Mutating a minibinder against a lipocalin-like protein

Target, a lipocalin-like domain-containing protein from leotiomyceta: MERPKSLRSQLTGSWSLESYYAYLPKDPSDIYHPMGPNATGIIMYEIERNGSPMYTSDGYMSAQLCNPEPSSTAAQPYIAYTGAFWLDEAGDEKGPLLHHQMRDSNLSALRGDVQRRLMKITDENDGSRYLTLAPEGPMVIGPDGLERVLVVRWKRLEDNSDGLRSHPSKDVGGKL

Starting binder, 71 residues: MRRKKTPEEREAARRLKAMPKRLLPRIAGFWEFSADQLERIANDPDAEWSDEVKAALRFAAMLVRAAEARR

The site on the target includes a hydrophobic patch at L107 and L110 with D113 nearby, strand residues Y20 and R117, and a loop running from P138 to E147. The binder meets it mainly with its second and third helices. All structures and binding effects here are computed estimates, untested at the bench. Each round mutates the incumbent, the best design so far.

Round 1 is F33→M, in the binder loop between those helices, where the phenylalanine rests on target L107 and L110. The predicted consequence is weakened binding. The variant has no reliable placement, so I can only infer that a flexible methionine covers the leucines less well than a rigid ring.

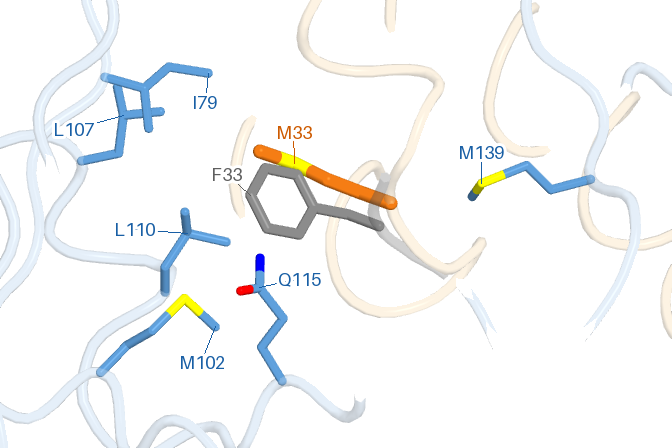
F33→M near target L107, L110 and I79, with the old side chain gray, the new one orange and target residues blue. These views use one predicted model apiece and draw its polar contacts as dashes; the text goes by what most predictions agree on, which may be fewer bonds.

Round 2 is A13→V, at a first-helix position with no consistent target contact. Modelled in complex, the variant is seemingly no different as a binder. Valine finds no partner either, and the starting design stays.

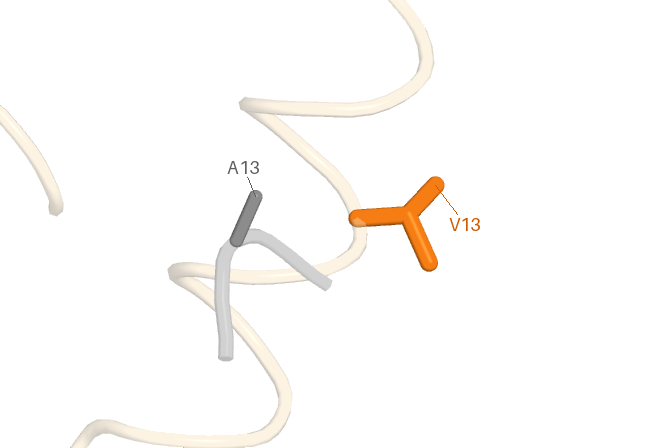
A13→V, old binder overlaid on the new pose, with no target residue close enough to draw.

Round 3 is E32→Q in the second helix. The glutamate hydrogen-bonds to target Y20 and forms a salt bridge with R117. Basically, the mutation pushes predicted binding upward, and it is kept. Glutamine retains the Y20 bond and lies against target Y20 and P34, while binder L16 reaches P143. The salt bridge goes, so perhaps a neutral amide is cheaper to bury here than a charge.

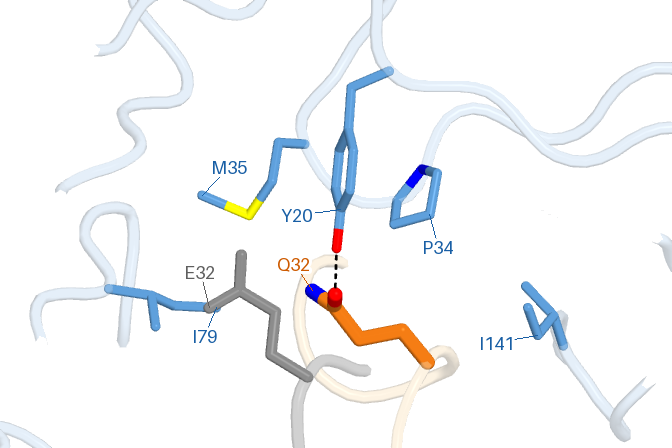
E32→Q near target Y20, P34 and M35, old binder overlaid on the new pose.

Round 4 is A28→G, also in the second helix, where the alanine's backbone hydrogen-bonds to target Y32. This variant is predicted to bind more weakly than the incumbent and is dropped. The glycine lacks that bond and only grazes target P34. Its flexibility may loosen the helix in this setting.

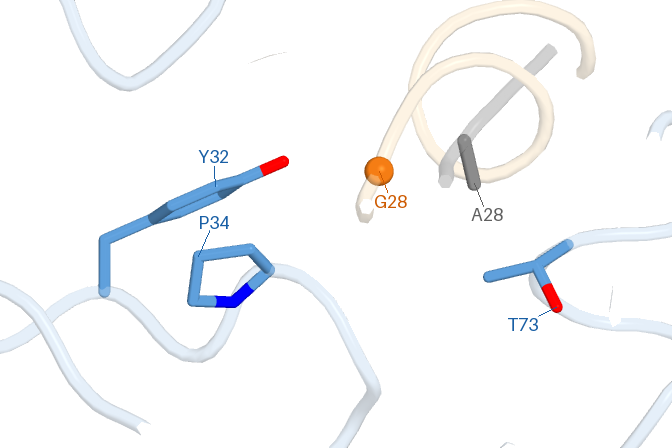
A28→G near target Y32, P34 and T73.

Round 5 is R26→S/R40→L. Binder R26 hydrogen-bonds to the backbone of target T73 and A75. R40, in the third helix, bonds to the A109 backbone and pairs with D113. The computed consequence is greatly weakened binding, and the pair is discarded. No dependable pose emerges. Leucine cannot replace R40's polar bonds, but the blame can't be divided between the mutations.

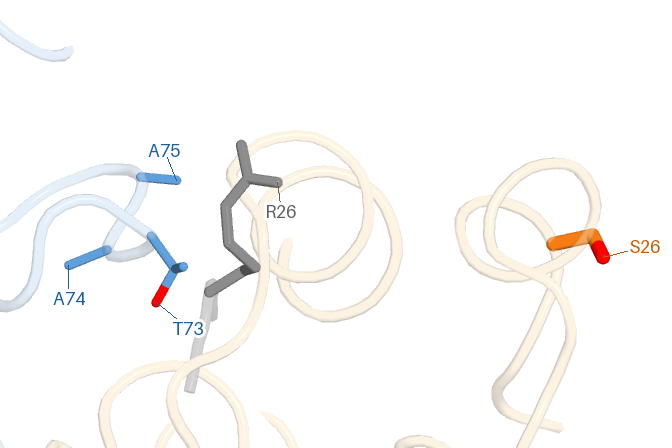
R26→S near target T73, A74 and A75, variant overlaid on the earlier pose.

Round 6 is L16→Y/R26→H/F33→H/R40→L. L16 touches target P143, F33 sits on I79, L107 and L110, and both arginines bond as before. The modelled variant looks like a far weaker binder and is dropped. Its placement is uncertain. Polar histidine on a greasy patch and the missing R40 are both plausible causes.

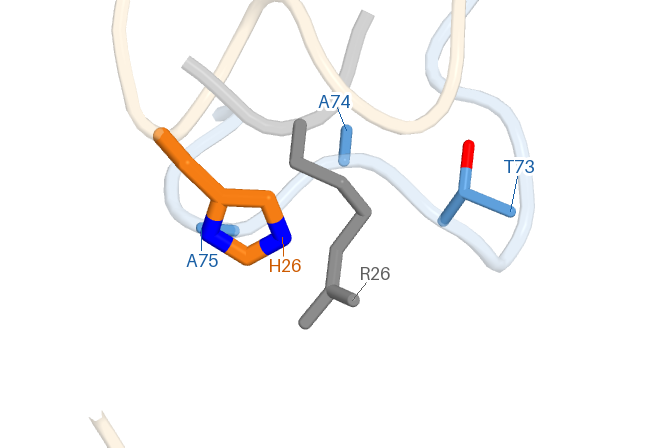
R26→H near target T73, A74 and A75, variant overlaid on the earlier pose.

Round 7 is W31→L. This second-helix tryptophan lies against target Y32, G142 and P143, with a backbone hydrogen bond to G142. In short, the swap pushes predicted binding sharply downward, so W31 stays. There is no trustworthy pose to inspect, but leucine probably lacks the broad, flat face needed to cover that loop.

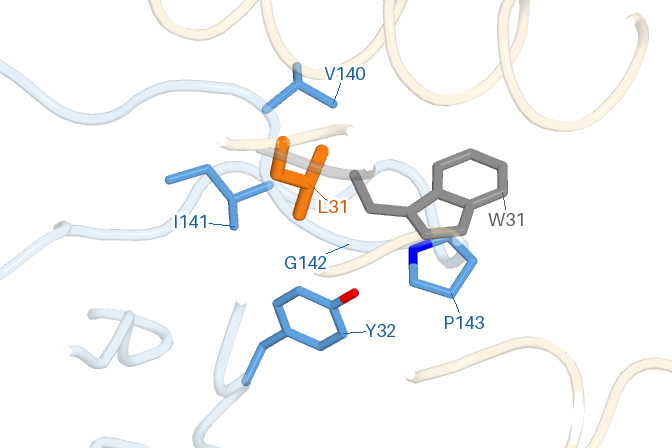
W31→L near target Y32 and V140 through P143, variant overlaid on the earlier pose.

Round 8 is Q37→I in the third helix, where glutamine contacts target L110 and hydrogen-bonds to D113. The variant is expected to bind more weakly than the incumbent and is set aside. Isoleucine still touches L110 but offers D113 nothing, and binder I41 slips from L110 to A109. This edge of the patch apparently wants a hydrogen-bond donor.

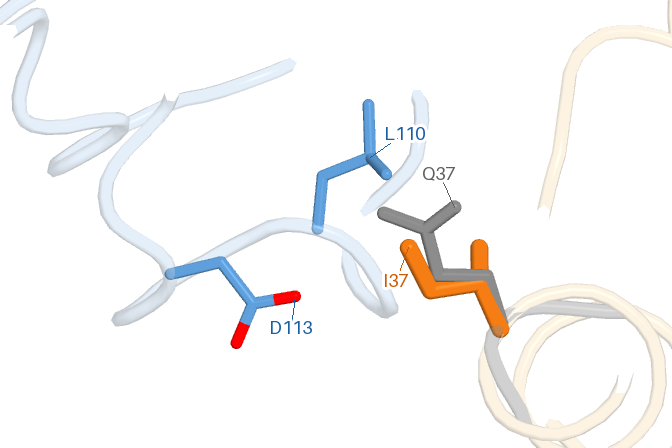
Q37→I beside target L110 and D113.

Round 9 is P25→D/R26→V/A28→G/G29→P, all in the second helix. P25 skims target T73 and A74, R26 holds T73 and A75, A28 bonds to Y32, and G29 brushes P34. The predicted consequence is strengthened binding, and all four carry forward. The pose shifts: P29 nestles against target M35 and I79, V26 meets A74, and D25 and G28 make only light contact. Binder Q32 gains a bond to R117, while W31 trades contact with G142 and P143 for a bond to target Y32. The proline's hydrophobic contact may help, but no mutation can be credited individually. Note that A28→G, unfavorable alone, is accommodated in this company.

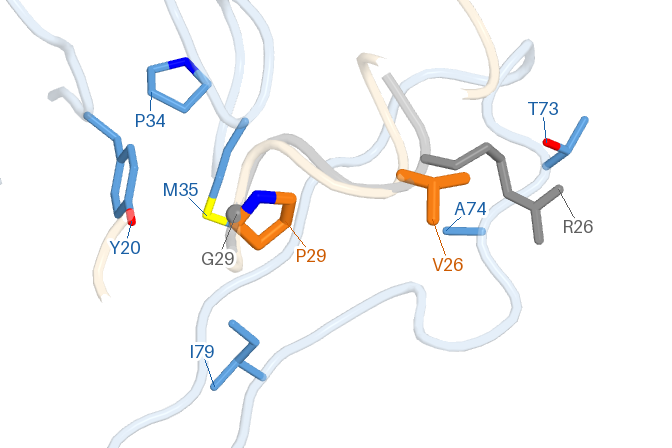
R26→V and G29→P near target M35, A74 and I79, old binder overlaid on the new pose.

Round 10 is F33→M/R40→Y. F33 now touches target I79, L107, L110 and Q115, and R40 still holds A109 and D113. Modelled with the target, this appears to be a much weaker binder, and it is dropped. The prediction settles on no clear pose. F33→M was already costly alone, and losing the charge opposite D113 may add to that.

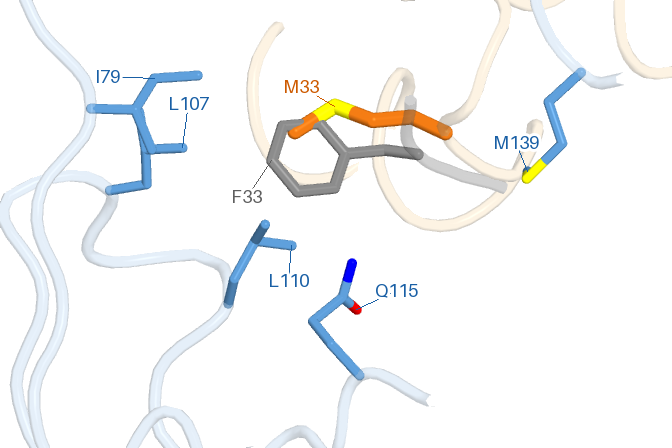
F33→M near target I79, L107, L110 and Q115, variant overlaid on the earlier pose.

Round 11 is R2→S, in the binder's N-terminal tail, which has no lasting target contact at this position. Basically, predicted binding goes nowhere, and R2 stays. Serine is just as uninvolved.

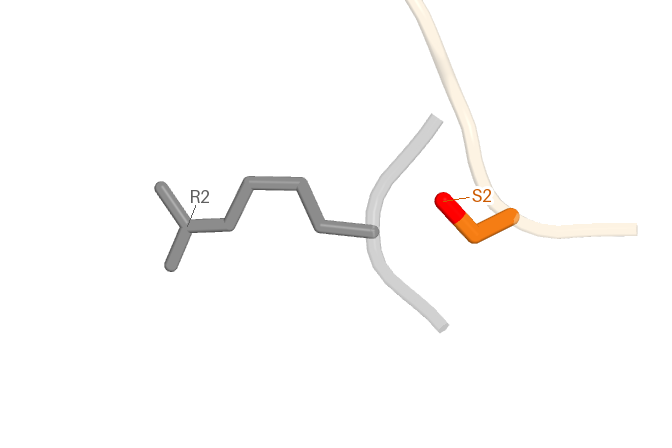
R2→S, old binder overlaid on the new pose, with no target residue within drawing range.

Round 12 is R3→Q, at the neighboring arginine, also without a regular partner. The variant is expected to bind on par with the incumbent and is not kept. Glutamine grazes target K26 and L146, probably too lightly to matter.

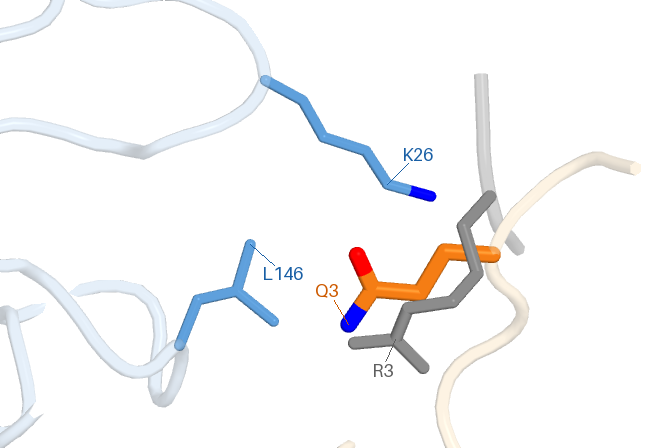
R3→Q near target K26 and L146.

Round 13 is A13→V/Q32→L. In the current pose, A13 touches target D144, and Q32 hydrogen-bonds to Y20 and R117. The computed consequence is stronger binding, making this the incumbent. V13 only skims target V140 and G145. L32 sits against Y20, L150 and V152, and its backbone bonds to R117. That hydrophobic fit is a tempting explanation, but this comparison can't separate the mutations.

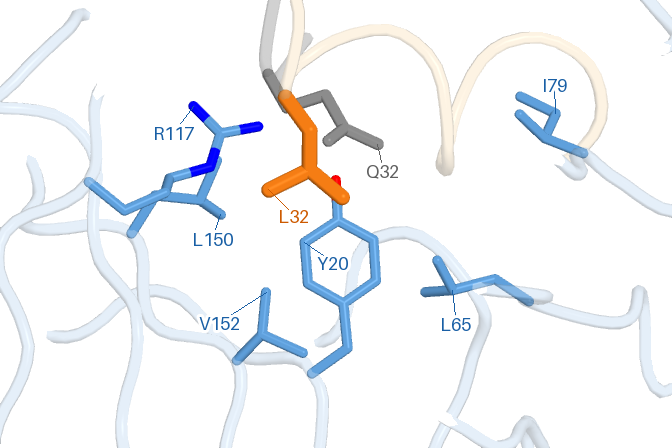
Q32→L near target Y20, R117, L150 and V152.

Round 14 is L32→Q, exchanging the leucine on target Y20, L150 and V152 for the earlier glutamine. In the modelled complex, the variant is seemingly a stronger binder, and it takes over. The pose shifts again. Q32 hydrogen-bonds to target Y20, Q115 and R117, V13 settles on D144, and binder L16 and K17 contact P143. Leucine evidently fits, but a neutral amide seems to serve these polar neighbors better.

This design differs from round 9's only by A13→V, which points to valine as the useful part of round 13. It made no difference in round 2, so its benefit may depend on the first helix lying close to the target loop.

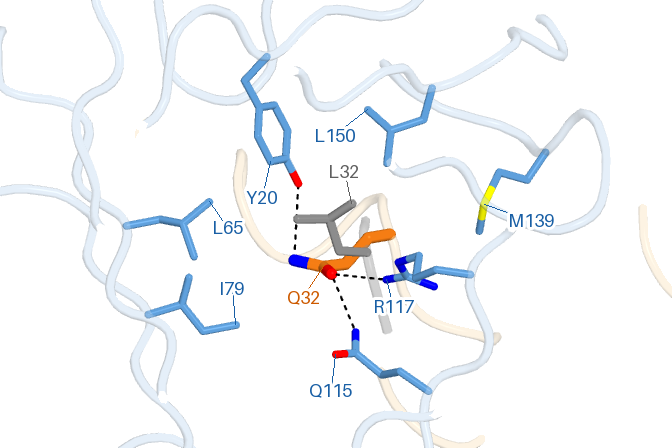
L32→Q near target Y20, Q115 and R117.

Round 15 is R22→Y/W31→K. Binder R22 rests on target S72, and W31 spans V140 through P143. Put simply, the pair drives predicted binding far down and is discarded. Y22 touches target A75. K31 bonds to target Y32 and the I141 backbone and touches V140, but no longer covers G142 or P143. Binder V13 and K17 also lose loop contacts. Round 7 makes the missing tryptophan the likelier cause, though Y22 may contribute.

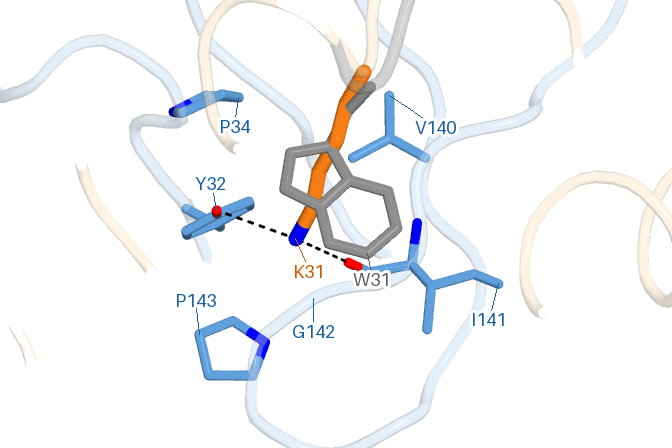
W31→K near target Y32 and V140 through P143.

Round 16 is L24→Y, at a second-helix leucine that leans on target P143. The variant is expected to bind far more weakly than the incumbent, so L24 stays. Tyrosine contacts target Y32, G142 and P143 and bonds to the G142 backbone, but binder V13 and K17 come away from the loop. The larger ring may gain its own contacts by crowding out the first helix.

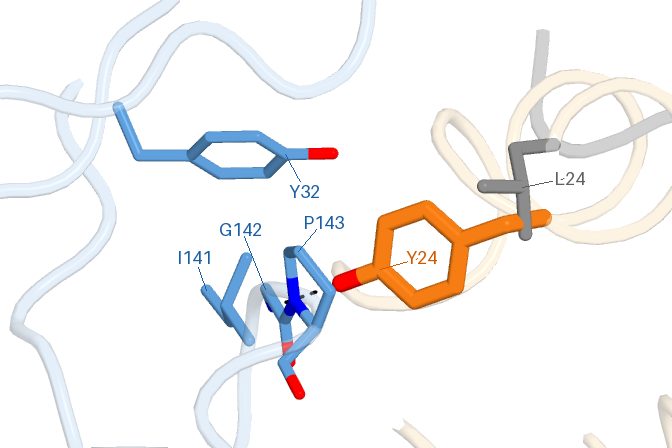
L24→Y near target Y32, I141, G142 and P143.

The best design overall comes from round 14 and carries A13→V/P25→D/R26→V/A28→G/G29→P/E32→Q. Its modelled interface is confident, and its predicted binding is far better than the starting design's.

Final binder: MRRKKTPEEREAVRRLKAMPKRLLDVIGPFWQFSADQLERIANDPDAEWSDEVKAALRFAAMLVRAAEARR

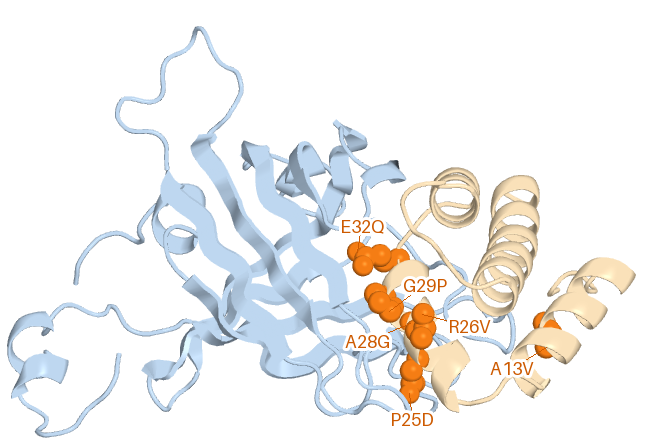
The final complex, target pale blue and binder pale orange, with side chains that differ from the start as orange spheres.

For this target, the predictions favor aromatic side chains at binder W31, along the V140–P143 loop, and F33, over I79, L107 and L110. Between them, neutral, polar Q32 does best, bonding to target Y20, Q115 and R117. Facing target D113, they favor the donor Q37 and probably the positive R40, though that arginine was never changed alone. At the loop's P143 and D144, they favor moderately sized aliphatic residues at binder 13 and 24. Binder D25/V26/G28/P29 is supported only as a set, with the proline on target M35, P77 and I79.

The predictions argue against slimmer replacements for either aromatic, a purely hydrophobic residue at binder 37, tyrosine at 24 and, more tentatively, an acid at 32. Changes at binder 2 and 3 appear to offer little.